# Antibody design review: a DUF4240 domain-containing protein from Bacteroidota

Target sequence: MKWYAVRRLVRDRFGKRPDLNAILYLIGINELGMIKDSFEKEEKEDLMHIAICRLFSQDGYFEYQGRDDEGWPHYTTIKPFPKSNLKEQEELIKKRVVQYFEDERLIGE

Starting antibody Fv, numbered sequentially along each chain: VH: QVQLQQPGSELVRPGASVKLSCKASGYSITGLTIHWVKQRPGQGLEWIGNIFPYLRSTNYNEKFKRKATLTVDTSSNTAYMELSSLTSEDSAVYFCTVLDFQYWGQGTSVTVSS VL: DVVMTQTPLSLPVSLGDQASISCRSSQSLLLSGGNTLLHWYLQKPGQSPKLLIYKVSNRASGVPDRFSGSGSGTDFTLKISRVEAEDLGVYFCSQTLRRPITFGGGTKLEIK

A model of the two together, with the target as the first chain:
């Protein structure tokens, strides 16, 4: 399963097996494109939110609006998610993470 | 279309707390940021804060950081705001809103009275 | 905090008149690529706010074309070309670029 390839790639680069939120944080950093030593707690939460917006923008749930003068990307919510349980939503997020890593050419295919 | 259901009114005593609900219909709130807004009679709108349910991440207006607590129950598709240490200044209509302030609940009128 | 200043506070009109409402932000609301996160709402008595215009000039679904928005940077205008009775109420501008999210103080559109 390609999800394990993503987790393996992240583990190999950062030394620990990541949970989903850690991967979302890393996606958020990639989208921000800014090099910083550390982020505050609120900034880390914003980065994970940016990751969710980026992952689901291809399905039309969120729309990218531009970057502010500090370089942070902004999204608006376009449509609500269909009702589903938390497990189904988590599996969909994982699928989008795999797609992101493929699109960024970080894993094969 | 998202519909947000709020109770119409709450009567509470000074010093008490109240927990206001905002139930979404037909769609999961997990991917929605839920905002809360206060409107005192004859006054403008004040943003209280928001919550993103998947991450349970919250942002508060500093003015309300010690007044309001935002939570969600994803199993009931309901967002909550608890207001603590109520005073007459807390008497207002409180709205929940989603999709970047596009869809609003009908508001809950909170009256703080002894 | 981004301060949103609306003028006038009260705008008496006759039905059929043009109305113009100003909103000024204390900071630019512009994003890269040209989007500007400035929005307009109408609130009728006893109701929740209803979105009229988003991102300066885009009418929300179901909003008549007599409503138009314009402006850039920090200076914005909502115009109503021919006021109808259903247009009466309080208009708010808002910005969603910076936390805290802030609203203008409102403009009451009312009959002379």
């Amino acid at each position: 399963m390609k999800w394990y390839a993503v987790r393996r790639l992240v583990r190999d680069r950062f030394g620990k097996r990541p949970d989903l939120n850690a991967i979302l944080y890393l996606i958020g950093i990639n989208e921000l494109g800014m090099i910083k030593d550390s982020f505050e707690k609120e900034e880390k939460e914003d980065l994970m939110h940016i990751a969710i917006c980026r992952l689901f923008s291809q399905d039309g749930y969120f729309e990218y609006q531009g970057r502010d003068d500090e370089g942070w990307p902004h999204y608006t919510t376009i449509k609500p998610f269909p009702k589903s349980n938390l497990k189904e939503q988590e599996e969909l997020i994982k699928k989008r993470v795999v797609q992101y890593f493929e699109d960024e050419r970080l894993i094969g295919e | 279309q998202v519909q947000l259901q709020q109770p119409g009114s709450e009567l509470v005593r000074p010093g008490a707390s109240v927990k206001l609900s905002c139930k979404a219909s037909g769609y999961s709130i997990t991917g929605l940021t839920i905002h809360w807004v206060k409107q005192r009679p004859g006054q403008g709108l004040e943003w209280i804060g928001n919550i993103f349910p998947y991450l349970r991440s919250t942002n508060y207006n500093e003015k309300f950081k010690r007044k309001a607590t935002l939570t969600v129950d994803t199993s009931s598709n309901t967002a909550y705001m608890e207001l603590s240490s109520l005073t007459s200044e807390d008497s207002a209509v409180y709205f929940c809103t989603v999709l970047d302030f596009q869809y609003w609940g009908q508001g809950t009128s909170v009256t703080v009275s002894s | 905090d981004v301060v949103m200043t609306q003028t006038p506070l009260s705008l008496p009109v006759s039905l059929g008149d043009q109305a113009s409402i100003s909103c000024r932000s204390s900071q630019s609301l512009l994003l890269s690529g040209g989007n500007t996160l400035l929005h307009w709402y109408l609130q009728k008595p006893g109701q929740s706010p209803k979105l009229l215009i988003y991102k300066v000039s885009n009418r929300a679904s179901g909003v008549p074309d007599r409503f138009s928005g314009s402006g850039s940077g920090t200076d914005f205008t909502l115009k109503i070309s021919r006021v109808e009775a259903e247009d009466l109420g309080v208009y708010f501008c808002s910005q969603t670029l910076r936390r805290p999210i802030t609203f203008g103080g409102g403009t009451k559109l009312e009959i002379k």

All structures and binding effects described here are computed, and none has been measured.

## The heavy-chain loops beside target Thr76 and Pro80

The first candidate combines heavy-chain Tyr27→Ile and Asp100→Tyr, and ranks far lower than the starting design. Originally, Tyr27 rests against target Pro80, while Asp100 touches target Thr76 and hydrogen-bonds to the backbone of target Thr77. The altered antibody has no reliably modelled placement, so its contacts are unknown and neither swap can be blamed alone.

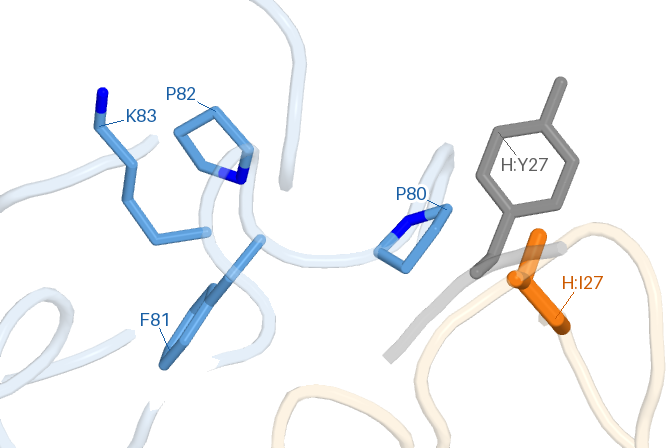
Heavy-chain Tyr27→Ile, with the old side chain in gray, the new one in orange, and target Pro80 through Lys83 in blue. Throughout, dashed lines are the polar contacts of just the one model drawn; some don't hold up in repeat predictions, and the text doesn't count them.

Heavy-chain Asp100→Arg, made alone, is predicted to impair binding severely. No dependable complex emerges to show what becomes of the contacts with target Thr76 and Thr77. A long, positive side chain may fit poorly where a short acid meets the target backbone. The starting antibody remains the working design.

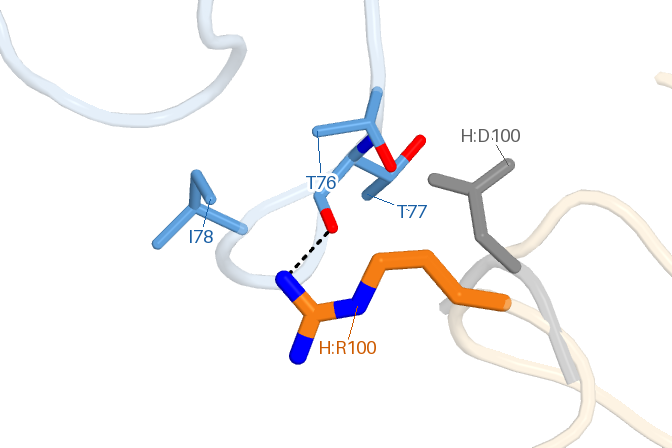
Heavy-chain Asp100→Arg beside target Thr76, Thr77 and Ile78.

## The acidic patches and neighboring strands

Heavy-chain Ser57→Glu with light-chain Arg98→Ile ranks lower. Like the serine, Glu57 touches target Glu45, but it brings a negative charge close to that residue and to target Asp46. Meanwhile, Ile98 makes no lasting contact where arginine forms salt bridges with target Asp69 and Glu70. Both repulsion and lost attraction could contribute.

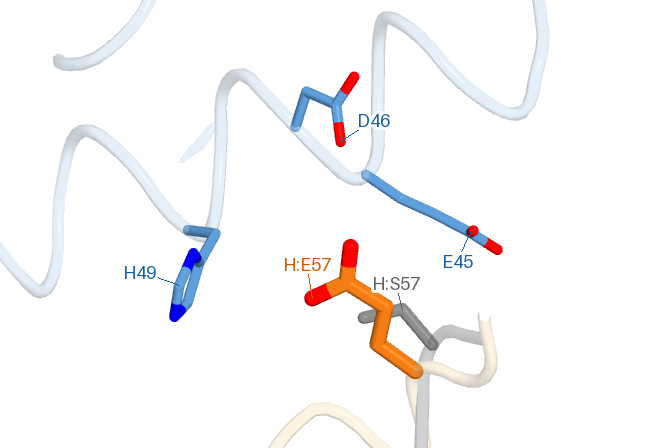
Heavy-chain Ser57→Glu near target Glu45, Asp46 and His49.

Light-chain Lys55→His and Arg98→Asn together are predicted to be harmful. His55 stays against target Gln65 without lysine's hydrogen bond, and Asn98 gives up the salt bridges. Heavy-chain Asp100 gains a contact with target Thr77, apparently too little to offset these polar losses.

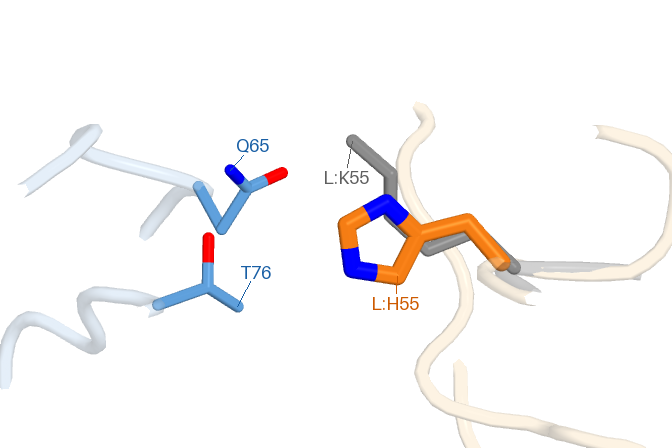
Light-chain Lys55→His with target Gln65 and Thr76.

Pairing heavy-chain Leu99→Ile with light-chain Ser32→Gly ranks higher, and both swaps enter the working design. In this model, Ile99 keeps leucine's contact with target Thr77 but not with Pro80. Gly32 retains the backbone-to-backbone hydrogen bond with target Arg67 and loses the one made by serine's hydroxyl. These contacts do not explain the gain, and neither swap is tested alone.

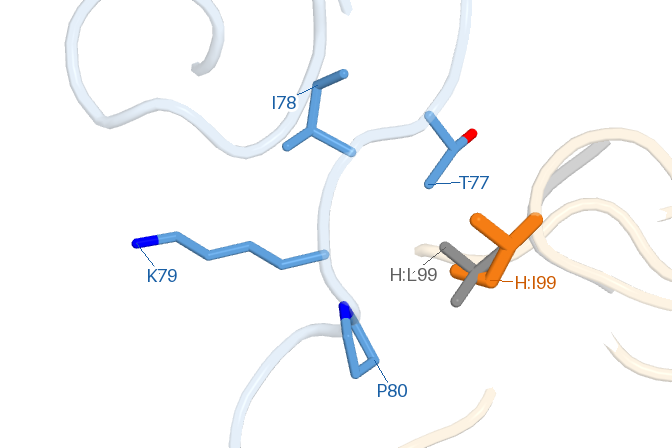
Heavy-chain Leu99→Ile alongside target Thr77 through Pro80.

Heavy-chain Tyr54→Leu plus light-chain Arg98→Asn is predicted to impair binding relative to the new working design. Tyr54 lies against target Ile52 and Ile93, whereas leucine meets target Phe81, Gln89 and Ile93. Asn98 again loses hold of target Asp69 and Glu70. Since leucine still finds hydrophobic partners, the missing salt bridges are a plausible cause, though the effects cannot be separated.

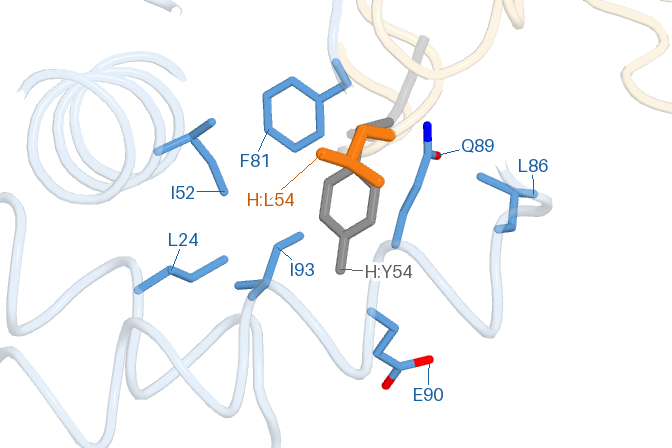
Heavy-chain Tyr54→Leu among target Ile52, Phe81, Gln89 and Ile93.

With light-chain Arg99→Phe alone, the candidate ranks far lower. Arginine forms a salt bridge with target Asp46, which an uncharged aromatic ring cannot reproduce. The new complex is too uncertain to interpret, but the result suggests that this charge pair helps anchor the antibody.

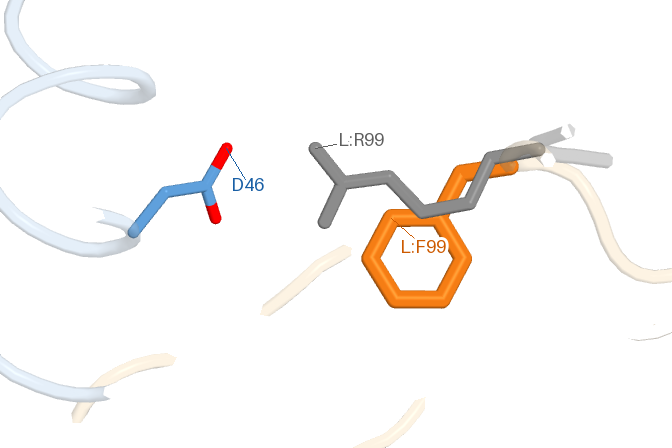
Light-chain Arg99→Phe opposite target Asp46.

## Heavy-chain CDR1 and the light-chain contacts at target Gln65

Heavy-chain Tyr27→Phe is predicted to be harmless, though it brings no gain and is not kept. Either ring sits on target Pro80, so the tyrosine hydroxyl appears dispensable. Elsewhere, heavy-chain Thr74 picks up a contact with target Leu86.

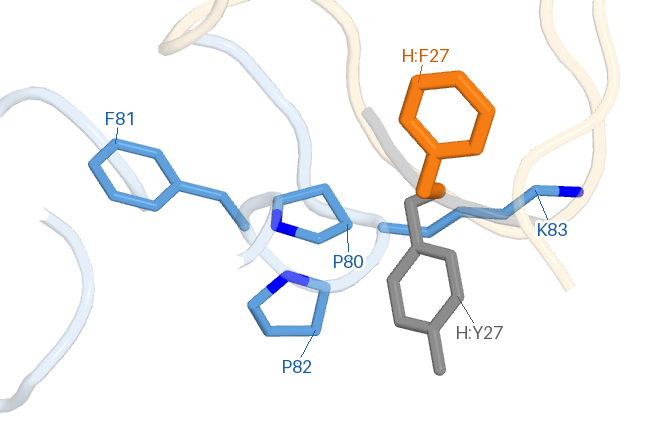
Heavy-chain Tyr27→Phe next to target Pro80 through Lys83.

Heavy-chain Thr30→Ile and Leu32→Asp are jointly predicted to improve binding, and both are carried forward. Where Thr30 touches only target Gln89, the more hydrophobic isoleucine also reaches target Asn85 and Leu86. Asp32 exchanges leucine's contact with target Pro80 for a hydrogen bond to target Thr77.

Around them, heavy-chain Ser28 gains contact with target Lys83 and heavy-chain Asp100 adds a hydrogen bond to target Thr77, while heavy-chain Leu55 leaves target His49. The benefit could come from broader packing, added hydrogen bonding or both.

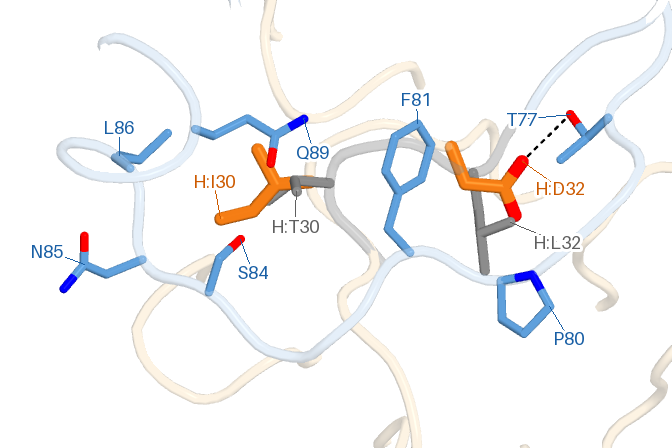
Heavy-chain Thr30→Ile and Leu32→Asp with target Thr77, Pro80, Asn85, Leu86 and Gln89.

A candidate carrying light-chain Leu37→Ala and Lys55→Arg ranks lower. Arg55 preserves lysine's hydrogen bond and packing with target Gln65 and adds a salt bridge to target Glu63. However, the small Ala37 no longer reaches Gln65, and light-chain Leu97 loses target His74. Lost packing may outweigh the new charge pair, or the bulkier arginine may itself fit less well.

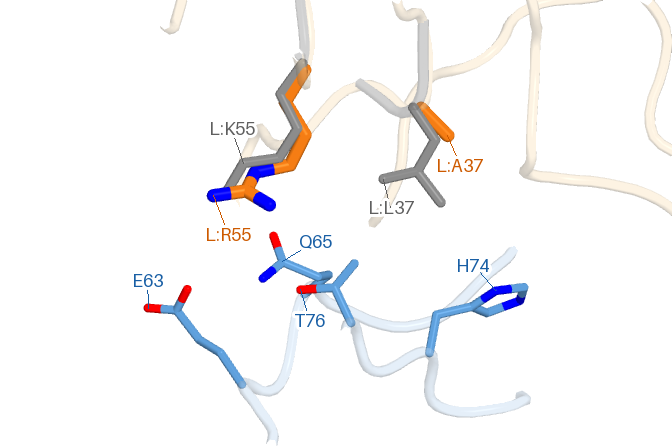
Light-chain Leu37→Ala and Lys55→Arg near target Glu63, Gln65, His74 and Thr76.

Heavy-chain Gly31→Leu is predicted to be helpful and joins the working design. Glycine only grazes target Phe62, Phe81 and Gln89, while leucine settles against target Ile52, Phe56, Phe81 and Gln89. This lone swap probably works by filling a largely hydrophobic hollow that glycine leaves empty. The gain comes even though heavy-chain Tyr54 gives up its own contact with target Ile52.

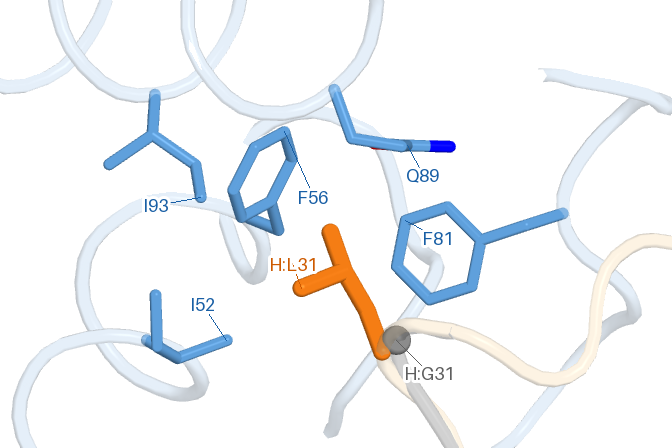
Heavy-chain Gly31→Leu among target Ile52, Phe56, Phe81, Gln89 and Ile93.

## The CDR3 loops and the target strands

Heavy-chain Ile99→Thr with light-chain Arg98→Ala ranks about the same and is not adopted. Thr99 keeps target Thr77 and trades target Pro80 for Lys79, while Ala98 loses the salt bridges. Heavy-chain Tyr54 and Leu55 gain contacts with target Glu90 and His49, respectively. Heavy-chain Asp32 loses its hydrogen bond to target Thr77, and light-chain Leu97 parts from target His74. Removing Arg98 therefore does not always lower the rank, although the other changes may mask a cost.

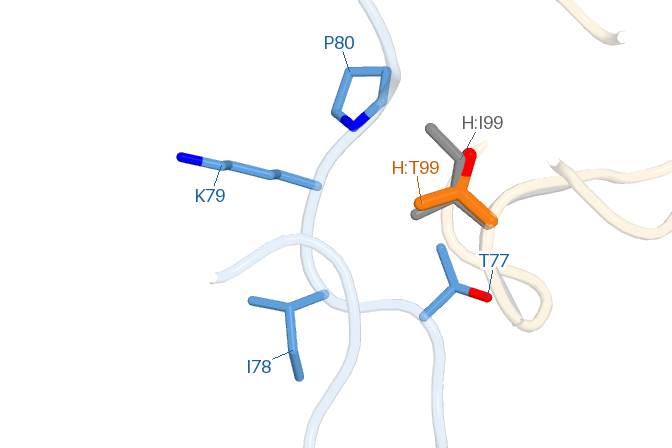
Heavy-chain Ile99→Thr beside target Thr77 through Pro80.

Light-chain Leu37→Pro is predicted to be harmless, and the working design stays as it is. Proline drops leucine's contact with target Gln65. The links from heavy-chain Asp32 to target Thr77 and from light-chain Leu97 to target His74 also disappear. Lost packing at Gln65 and His74 thus seems insufficient to explain the earlier result for light-chain Ala37 with Arg55.

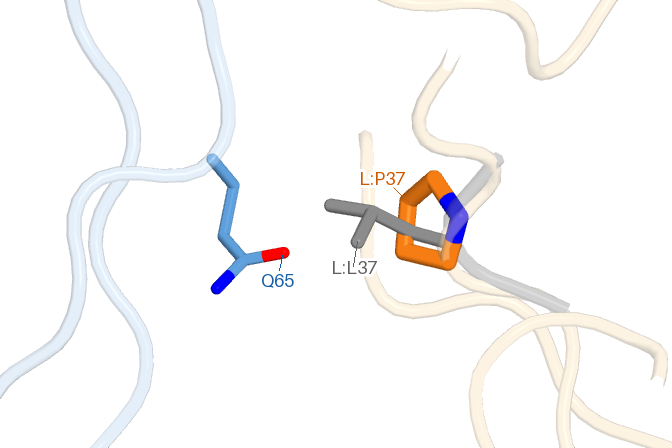
Light-chain Leu37→Pro near target Gln65.

Combining heavy-chain Ile30→Tyr and Asp100→Tyr leaves the rank essentially unchanged, and neither is kept. Tyr30 holds target Leu86 and Gln89 but not Asn85. Tyr100 lies against target Thr76 and Thr77 without aspartate's hydrogen bonds. New hydrogen bonds join heavy-chain Ser28 to target Gln89 and heavy-chain Tyr54 to target Asn21, and heavy-chain Leu31 trades target Gln89 for Ile93.

Heavy-chain Tyr100 is also present in the first candidate, which ranks far lower. Its acceptance here may reflect the different partner swap or the support of the swaps adopted since.

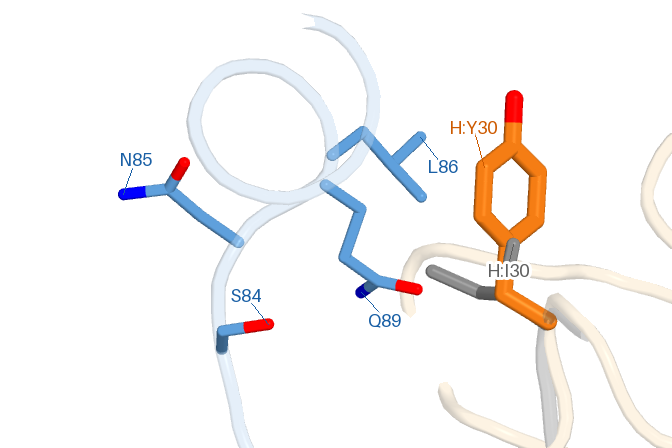
Heavy-chain Ile30→Tyr with target Ser84, Asn85, Leu86 and Gln89.

## The CDR1 loops along the target backbone

Heavy-chain Tyr27→Ser with light-chain Asn35→Asp ranks roughly level with the working design and is set aside. Ser27 still touches target Pro80 and adds a hydrogen bond to the backbone of target Phe81. Asp35 stays against target Gln65 but loses asparagine's hydrogen bonds, consistent with losing the amide donor. Heavy-chain Asp32 gains target Phe81, while heavy-chain Ser28 and light-chain Leu97 release target Lys83 and His74, respectively. The gains and losses may cancel, or each may matter little.

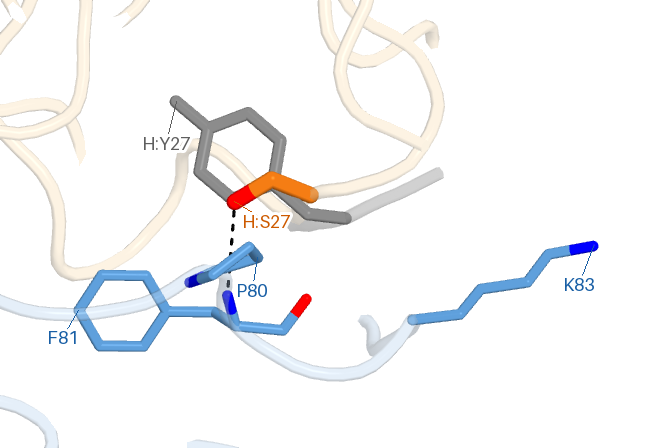
Heavy-chain Tyr27→Ser beside target Pro80, Phe81 and Lys83.

Heavy-chain Ser28→Arg together with light-chain Arg98→Asn is predicted to impair binding. Arg28 touches target Lys83 and Ser84, but serine's backbone hydrogen bond to target Phe81 is gone. Asn98 once more offers nothing in place of the salt bridges to target Asp69 and Glu70. Either loss could account for the decline.

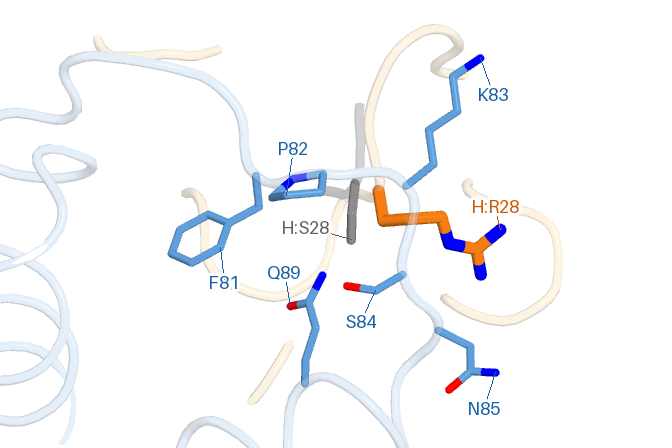
Heavy-chain Ser28→Arg near target Phe81, Lys83, Ser84 and Gln89.

Restoring the original residue with heavy-chain Ile30→Thr is predicted to be harmless, and the working design retains isoleucine. Threonine gives up target Asn85 and Leu86 but touches and hydrogen-bonds to target Gln89. Heavy-chain Ser28 also bonds to Gln89 while leaving target Lys83, and heavy-chain Leu31 loses its Gln89 contact. This hints that heavy-chain Asp32 drives the earlier paired gain, but the arrival of Leu31 in between prevents a clean comparison.

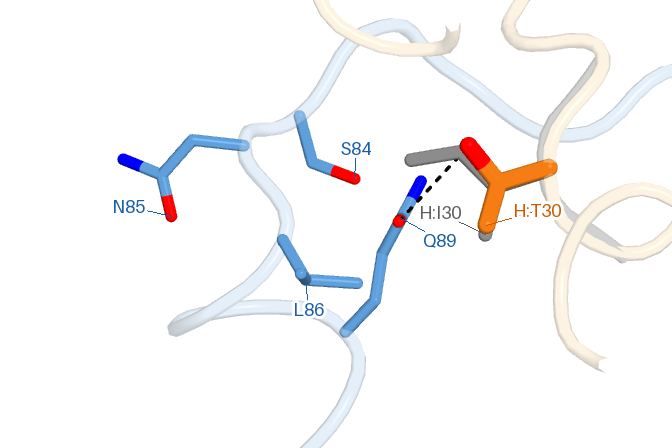
Heavy-chain Ile30→Thr alongside target Ser84, Asn85, Leu86 and Gln89.

Light-chain Asn35→Thr ranks about the same and is not carried forward. Threonine, also small and polar, reproduces asparagine's packing and hydrogen bonds with target Gln65. Light-chain Leu37 and Lys55 stop packing against that residue. At target Thr77, heavy-chain Asp100 gains a contact as heavy-chain Asp32 loses its hydrogen bond.

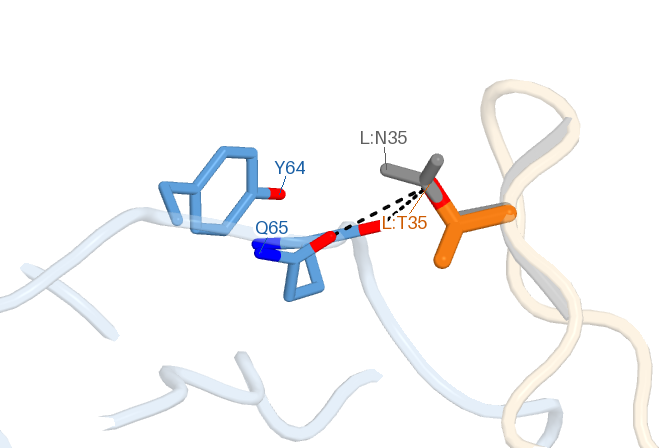
Light-chain Asn35→Thr next to target Tyr64 and Gln65.

## The whole interface

The best design overall carries heavy-chain Thr30→Ile, Gly31→Leu, Leu32→Asp and Leu99→Ile, plus light-chain Ser32→Gly. It ranks far higher than the starting antibody, and its interface is predicted with confidence.

Final sequence: VH: QVQLQQPGSELVRPGASVKLSCKASGYSIILDTIHWVKQRPGQGLEWIGNIFPYLRSTNYNEKFKRKATLTVDTSSNTAYMELSSLTSEDSAVYFCTVIDFQYWGQGTSVTVSS VL: DVVMTQTPLSLPVSLGDQASISCRSSQSLLLGGGNTLLHWYLQKPGQSPKLLIYKVSNRASGVPDRFSGSGSGTDFTLKISRVEAEDLGVYFCSQTLRRPITFGGGTKLEIK

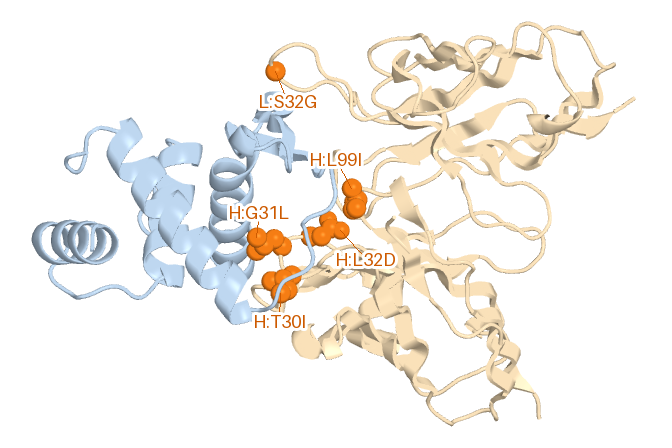
The final complex, with the target in pale blue, the antibody in pale orange and the side chains that differ from the start as orange spheres.

On the heavy chain, the predictions favor a hydrophobic side chain at position 31, facing target Ile52, Phe56 and Phe81. Leucine there is the only gain traced to a single swap. Heavy-chain Phe52, Tyr54 and Leu55 extend the packing over the target helices. Near target Thr77, the favored combination is heavy-chain Asp32, Ile99 and Asp100, although the Asp32 hydrogen bond can vanish without a drop in rank.

On the light chain, the predictions favor positive charge opposite the target's acids, most clearly Arg99 against target Asp46. Arg98 against target Asp69 and Glu70 also looks worth keeping: most candidates lacking it rank lower, though all carry another swap and the alanine candidate holds level. Backbone hydrogen bonds from light-chain Gly32 to target Arg67 and from heavy-chain Ser28 to target Phe81 appear well served by small residues.

There is modelled room for variation at heavy-chain positions 27 and 30 and light-chain positions 35 and 37. The predictions argue most strongly against arginine at heavy-chain 100 and phenylalanine at light-chain 99. More tentatively, they discourage an acid at heavy-chain 57, beside target Glu45 and Asp46, and replacing light-chain Lys55, which engages target Glu63 and Gln65 in the final model.